An aspartate on one helix of a bacterial acylphosphatase sits at the heart of this site, its carboxylate ringed by hydroxyl groups from a nanobody. The site extends from that helix onto neighbouring strands. Every structure and effect on binding described here comes from computation rather than experiment.

Target: MLALRFTIQGRVQGVGFRYFVLHHARQLGVKGFVKNLPDGSVLVEAVGNEESVYSLMDLCRQGPPRARITGFLVNDALYTDYEDFIIK

Starting nanobody: QVQLVESGGGSVQAGGSLRLSCAASGSISSFYYMGWFRQAPGKEREGVAALSVHSGYTYYADSVKGRFTVSLDNAKNTVYLQMNSLKPEDTALYYCAALSGYNVEILEASSVDYWGQGTQVTVSA

Here is the predicted structure of the unmutated complex.
């Protein structure tokens, strides 16, 4: 099990990013959340098996077609027992 | 203590193909990304292709998309770069690279923790 938090900076809000993350997280069986932050970034918290969490991380580095990513920060997260992956 | 040894460089005519190999000493599981950079005379090193060791996702510079393929053989601790449809502008010293963290910009030389010594690729018109 792995728990990571991604902070994604750039033109990343209003471009379908949160739905992109939700779709892929559910396909991968990853739990957690995605939300827009007030500073214009997107925050993802991902909990799941290691291969799935790393896959979601690499998908988020690409983002949806309309995104323009200028920064990508990864930190450890707490092992929270999420039931699903949601948009907050 | 990590060593990366490139091989497979050489001279080909435009339109030809080459396959570069990079053998890593020890286990590659401690790296998050491995890949290839190149440096033409008088230019800075630029990222060519990389892959995520753990997820298998690949990254390519726009100039090589559709022509180059990066791959990994876990059993041999070896990363490959298959270069097809080679052009004179692909002429460069090619370096194997390994990144030990994921708080990095993929295909940026400043993100690389370990470099190989390089193998020359020369593409004539």
């Amino acid at each position: 099990m792995l728990a990571l938090r991604f902070t994604i900076q750039g033109r990343v809000q209003g471009v379908g990013f949160r739905y992109f993350v939700l779709h892929h997280a559910r396909q991968l069986g990853v739990k957690g959340f995605v939300k827009n932050l007030p500073d214009g970034s997107v925050l993802v918290e991902a909990v799941g098996n290691e291969e799935s969490v790393y896959s979601l991380m690499d998908l988020c580095r690409q983002g949806p077609p309309r995104a323009r990513i200028t920064g990508f920060l990864v930190n450890d997260a707490l092992y929270t027992d999420y039931e699903d992956f949601i948009i907050k | 203590q990590v060593q990366l040894v490139e091989s497979g460089g050489g001279s080909v005519q435009a339109g030809g193909s080459l396959r570069l190999s990079c053998a890593a000493s020890g286990s590659i599981s401690s790296f998050y990304y491995m890949g290839w950079f190149r440096q033409a005379p008088g230019k800075e090193r630029e990222g060519v292709a990389a892959l995520s060791v753990h997820s298998g996702y690949t990254y390519y510079a726009d100039s090589v998309k559709g022509r180059f393929t990066v791959s990994l053989d876990n059993a041999k601790n070896t990363v490959y770069l298959q270069m097809n449809s080679l052009k004179p502008e692909d002429t460069a010293l090619y370096y194997c690279a390994a990144l030990s963290g994921y708080n990095v910009e993929i295909l940026e030389a400043s993100s690389v923790d370990y470099w190989g010594q390089g193998t020359q690729v020369t593409v004539s018109a």

Numbering runs sequentially along each chain, not by an antibody scheme. The aspartate is the target's Asp58, and it starts out hydrogen-bonded to the binder's Tyr33, Ser52, Ser55 and Tyr59. Nearby, the binder's CDR3 loop lies against target Arg61 and reaches over to Val74. Each variant is compared with the parent, the best design up to that point.

## Variant 1: Y33F and I106L

With Y33F in CDR1 and I106L in CDR3, the design underperforms in silico. The parent's Tyr33 hydrogen-bonds to target Asp58 and Arg61, while its Ile106 rests against Arg61. Phenylalanine lacks the hydroxyl for those bonds, a plausible cost, but the variant has no reliable pose and either edit could be responsible.

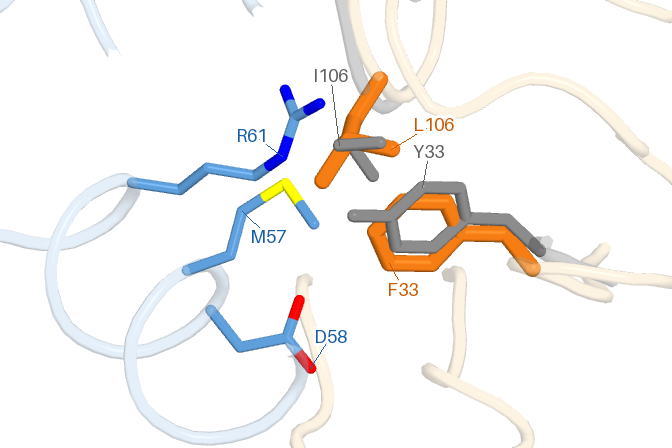
Y33F and I106L near target Met57, Asp58 and Arg61, with old side chains in gray, new ones in orange and target residues in blue. The close-ups each come from a single predicted structure, whose polar contacts are dashed; the text goes by what most predictions agree on, which may be fewer bonds.

## Variant 2: S55T and Y59W

Two CDR2 edits, S55T and Y59W, make the modelled interaction stronger. Thr55 keeps serine's hydrogen bond to target Asp58, and now leans on Tyr54 and Asp58 instead of the target's Ser55. Trp59 gives up tyrosine's bond to Asp58 but spreads its larger ring across Asp58, Arg61 and Gln62.

Elsewhere, binder Tyr33 settles against Arg61, Glu105 gains a hydrogen bond to the backbone of target Phe72, and His54 slips off target Tyr54. Broader coverage of the helix may explain the gain. Both edits carry forward.

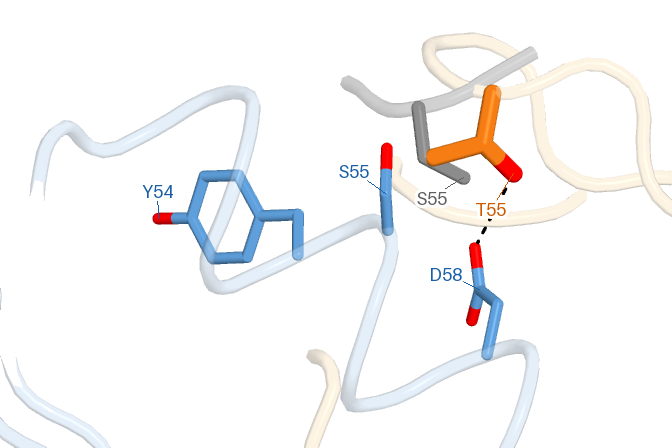
S55T beside target Tyr54, Ser55 and Asp58.

## Variant 3: E105F

E105F, in CDR3, underperforms the parent in silico. The glutamate's hydrogen bond to the backbone of target Phe72 disappears, and the ring finds only Gly71. Binder Tyr57 also loses touch with target Gln62. In this pose, one small contact seems poor payment for a hydrogen bond.

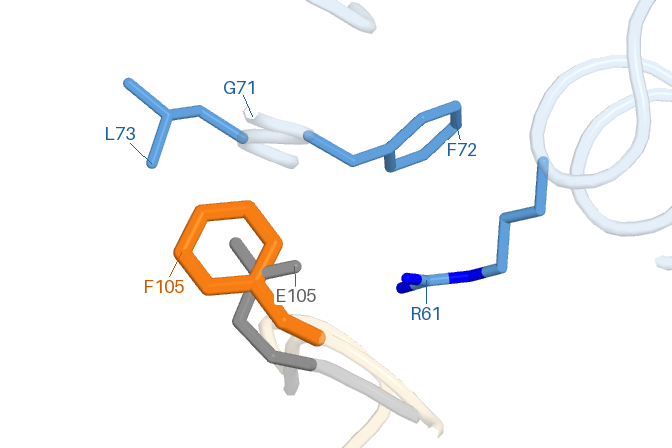
E105F with target Arg61, Gly71, Phe72 and Leu73.

## Variant 4: H54R

The modelled interaction gets stronger with H54R in CDR2. The parent's histidine has no lasting contact with the target, whereas arginine lies against target Tyr54. Its long chain and flat, charged tip suit an aromatic neighbour, which probably accounts for the benefit. Arg54 joins the parent.

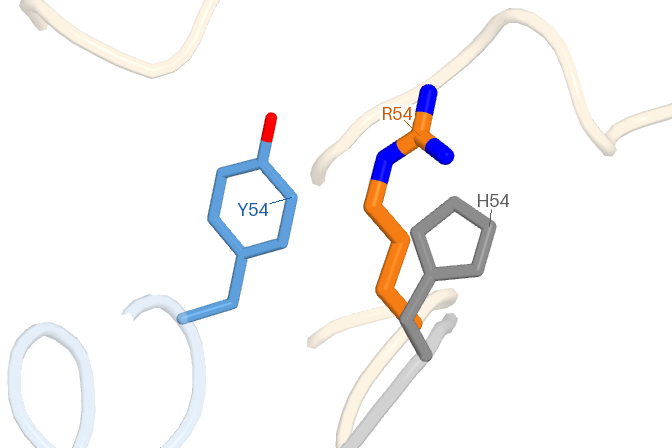
H54R next to target Tyr54.

## Variant 5: W59Y and V104I

Pairing W59Y with V104I leaves the modelled interaction much weaker, with no dependable pose. In the parent, Trp59 covers target Asp58, Arg61 and Gln62, and Val104 bonds to Arg61 through its backbone. Isoleucine could in principle keep that bond, so the smaller ring is a suspect, though crowding at binder position 104 is possible too.

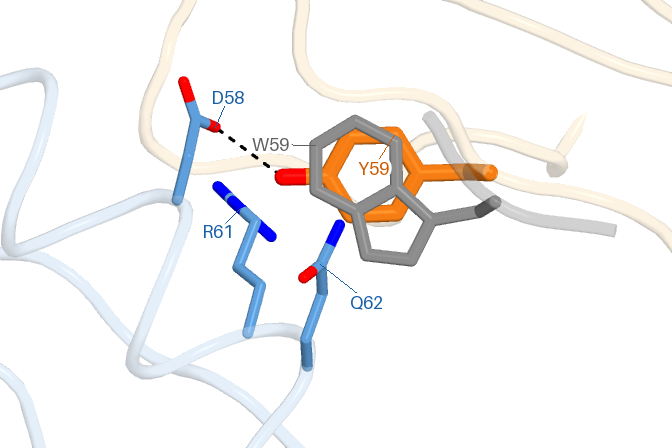
W59Y against target Asp58, Arg61 and Gln62.

## Variant 6: R54S and W59Y

R54S together with W59Y underperforms in silico by a wide margin. The complex is too uncertain to read, but both edits shrink side chains that lie on the target helix: Arg54 on Tyr54, and Trp59 on Asp58, Arg61 and Gln62. Lost surface at either place could explain it.

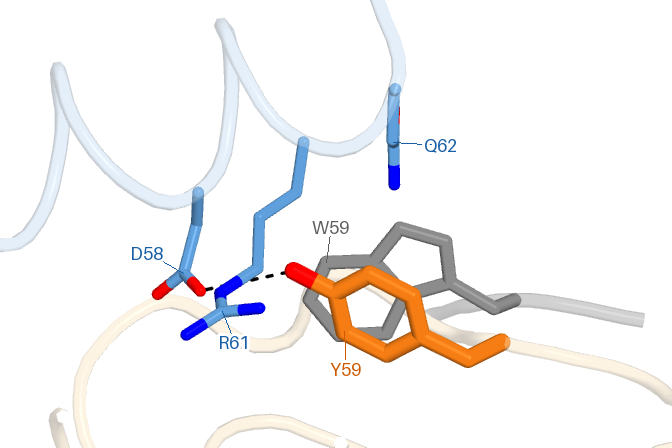
W59Y and the target's Asp58, Arg61 and Gln62.

## Variant 7: S52D and E105W

The variant carrying S52D and E105W heavily underperforms in silico and finds no trustworthy placement. Binder Ser52 normally hydrogen-bonds to target Asp58, so an aspartate here would set two negative charges side by side. Tryptophan, meanwhile, replaces the glutamate that bonds to the backbone of target Phe72. Repulsion is a reasonable guess, but the two effects cannot be separated.

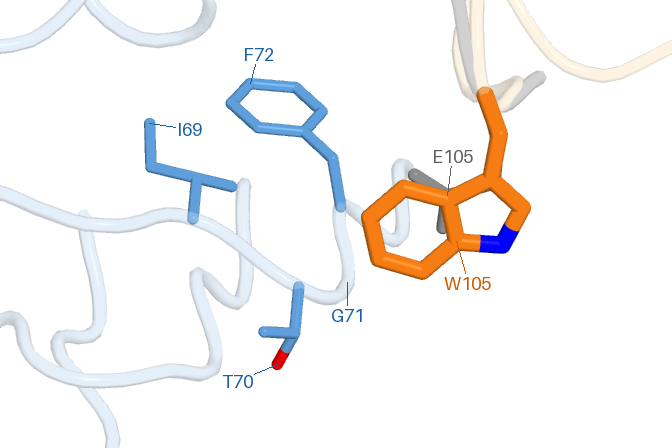
E105W, laid onto the parent's pose, beside target Ile69, Thr70, Gly71 and Phe72.

## Variant 8: Y32F and E105F

Y32F in CDR1, combined with E105F, outperforms the parent in silico. Phe32 stays against target Tyr54, though without the hydrogen bond its tyrosine predecessor makes there. Phe105 trades glutamate's backbone bond for contact along the target strand, from Ile69 through Thr70 and Gly71 to Phe72. Glycine has no side chain, so a flat ring can lie close.

In variant 3, the same ring reaches only Gly71. This design also has Arg54 and Phe32, so the value of Phe105 appears to depend on its setting. Both edits are kept.

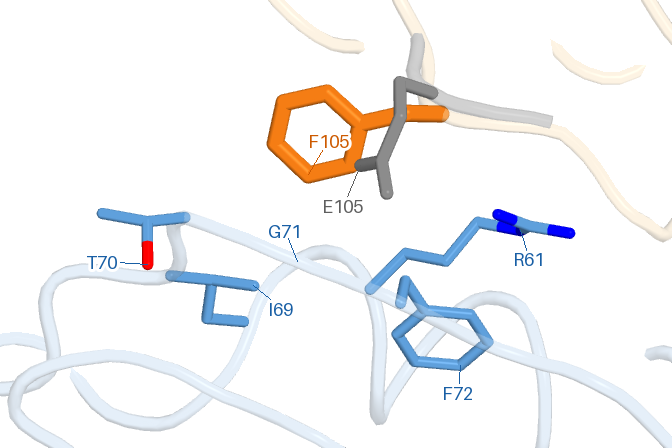
E105F alongside target Arg61, Ile69, Thr70, Gly71 and Phe72.

## Variant 9: T55S

T55S weakens the modelled interaction. Serine still touches and hydrogen-bonds to target Asp58, but threonine's contact with target Tyr54 is gone. Because this edit stands alone, it suggests that the methyl group has a value of its own.

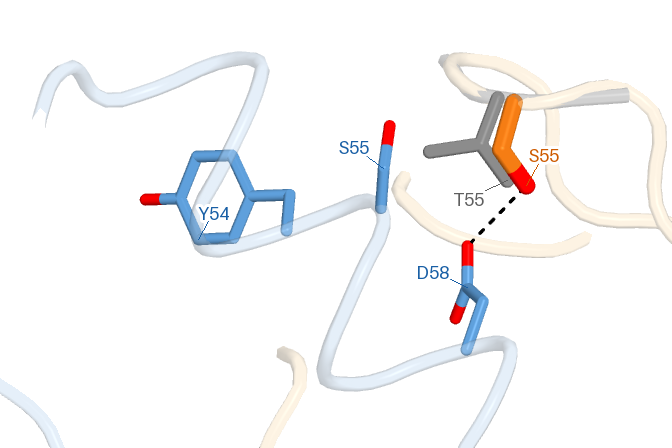
T55S among target Tyr54, Ser55 and Asp58.

## Variant 10: Y102N

With Y102N in CDR3, the design underperforms in silico. Binder Tyr102 bridges helix and strands, touching target Leu4, Tyr54, Met57 and Val74. Asparagine keeps the backbone bond to Arg61 but reaches only Met57 of those four, and binder Phe105 loses target Phe72. A small polar side chain seems unable to fill this largely hydrophobic patch.

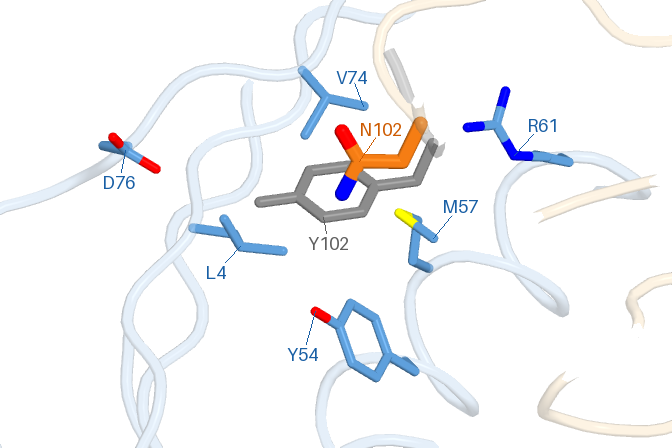
Y102N with target Leu4, Tyr54, Met57, Arg61, Val74 and Asp76.

## Variant 11: Y102F and N103I

The modelled interaction becomes far weaker with Y102F and N103I, and no convincing pose emerges. Phenylalanine retains the ring of binder Tyr102 but drops its hydroxyl. Isoleucine cannot reproduce the side-chain hydrogen bonding available to Asn103, which touches target Val74 and bonds to its backbone. Either polar group may matter, so a ring at position 102 is no guarantee.

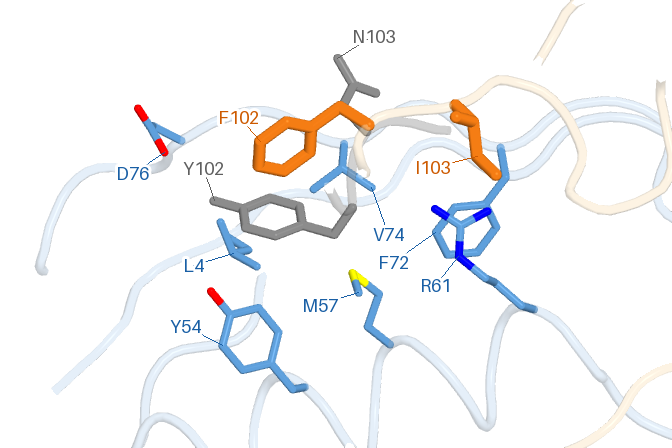
Y102F and N103I near target Leu4, Tyr54, Met57, Arg61, Phe72, Val74 and Asp76.

## Variant 12: F32V and Y102A

F32V plus Y102A greatly underperforms in silico. Val32 no longer holds contact with target Tyr54. Ala102 preserves the backbone bond to Arg61 but abandons Leu4, Tyr54, Met57 and Val74, and binder Phe105 again loses target Phe72. Removing two rings from around Tyr54 probably leaves too much surface uncovered.

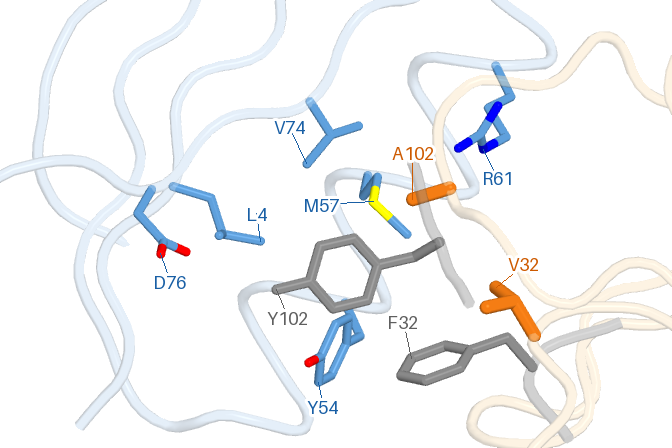
Y102A and F32V with target Leu4, Tyr54, Met57, Arg61, Val74 and Asp76.

## Variant 13: W59Y and I106V

W59Y and I106V make the modelled interaction much weaker. Tyr59 hydrogen-bonds to target Asp58 and still meets Arg61 and Gln62, but lacks tryptophan's packing against Asp58. The shorter Val106 only grazes Arg61, and binder Phe105 lets go of target Ile69. The regained bond apparently cannot offset the looser fit. All three variants with W59Y fare badly, although each has a second edit.

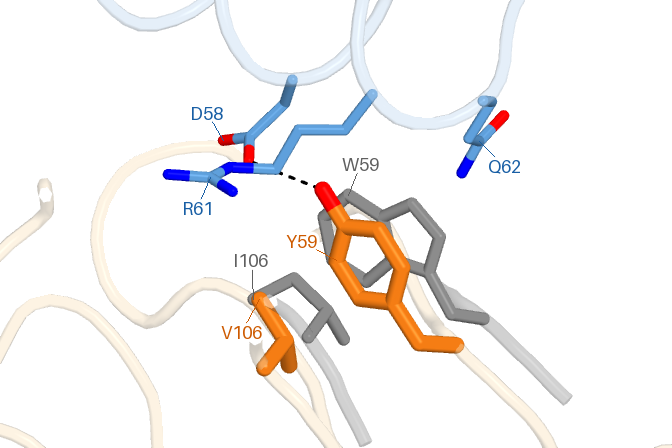
W59Y and I106V around target Asp58, Arg61 and Gln62.

## Variant 14: L99S and A109P

With L99S and A109P, both in CDR3, the design outperforms the parent in silico. Neither position makes sustained contact with the target before or after, and binder Phe105 actually loses target Phe72, so the contacts do not explain the result. Proline might stiffen the loop, but that is conjecture. Both edits pass into the parent.

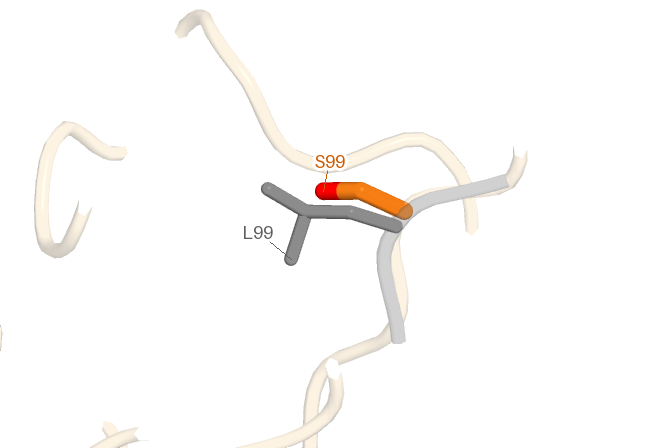
L99S, with no target residue close enough to be drawn.

## Variant 15: W59N and F105L

Combining W59N with F105L sharply weakens the modelled interaction and leaves the pose unresolved. The parent's Trp59 lies across target Asp58, Arg61 and Gln62, and its Phe105 along Ile69, Thr70 and Gly71. Neither replacement offers a broad, flat face, which may be what these surfaces need.

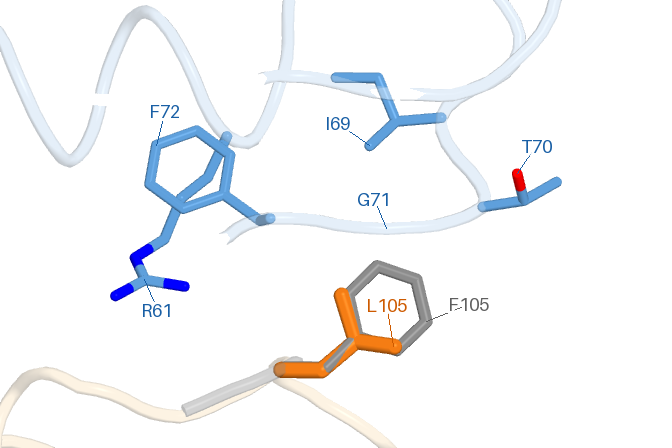
F105L beside target Arg61, Ile69, Thr70, Gly71 and Phe72.

## Variant 16: S52R and T55S

S52R with T55S underperforms badly in silico, giving no credible pose. Both original residues hydrogen-bond to target Asp58, and Thr55 also presses against it and Tyr54. Arginine complements the aspartate's charge but may be too bulky for serine's place. T55S is already costly alone, so arginine's share is uncertain.

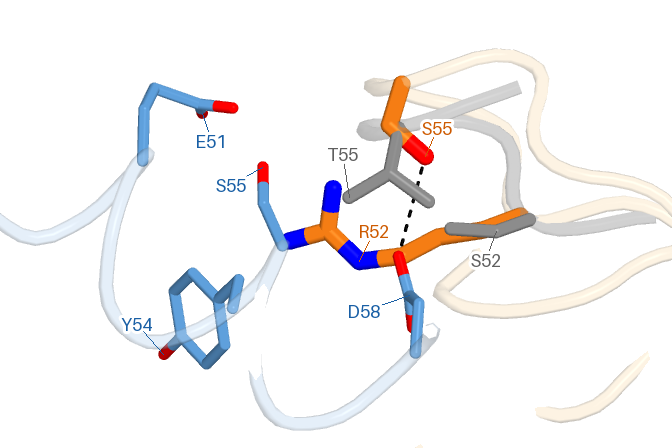
S52R and T55S near target Glu51, Tyr54, Ser55 and Asp58.

## What this target wants

The best design is variant 14, which carries Y32F, H54R, S55T, Y59W, L99S, E105F and A109P. Its interface is confidently predicted, and it far outperforms the starting nanobody in silico.

Final nanobody: QVQLVESGGGSVQAGGSLRLSCAASGSISSFFYMGWFRQAPGKEREGVAALSVRTGYTWYADSVKGRFTVSLDNAKNTVYLQMNSLKPEDTALYYCAASSGYNVFILEPSSVDYWGQGTQVTVSA

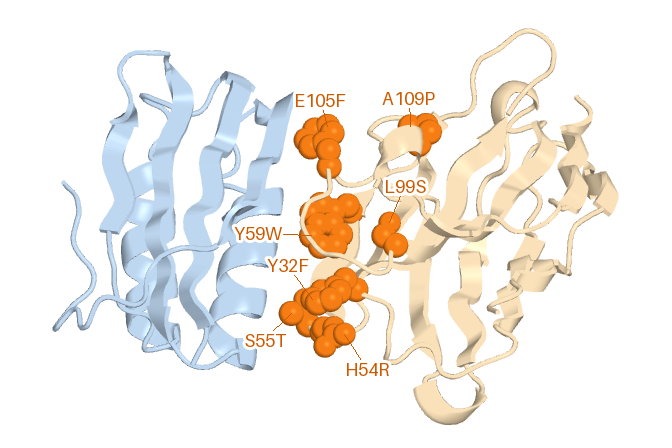
The final complex, with the target in pale blue, the binder in pale orange and side chains that differ from the start as orange spheres.

The predictions favor neutral hydroxyl groups around target Asp58, supplied by binder Tyr33, Ser52 and Thr55. Target Tyr54 is best covered by Phe32, Arg54 and Thr55, while Tyr102 fills the patch it forms with Leu4, Met57 and Val74. Single edits support arginine at 54, threonine at 55 and tyrosine at 102 most directly.

Along the helix, the favored designs lay a broad Trp59 over target Asp58, Arg61 and Gln62. They keep Ile106 against Arg61, with backbone bonds to it from binder positions 102 and 104. On the strands, Asn103 bonds to the backbone of target Val74, and Phe105 appears useful when it can lie along Ile69 to Gly71.

The predictions argue against shrinking the contacting aromatic residues, putting either charge at binder position 52, or stripping the polar groups from Tyr33 and Asn103, though most of these warnings rest on paired edits.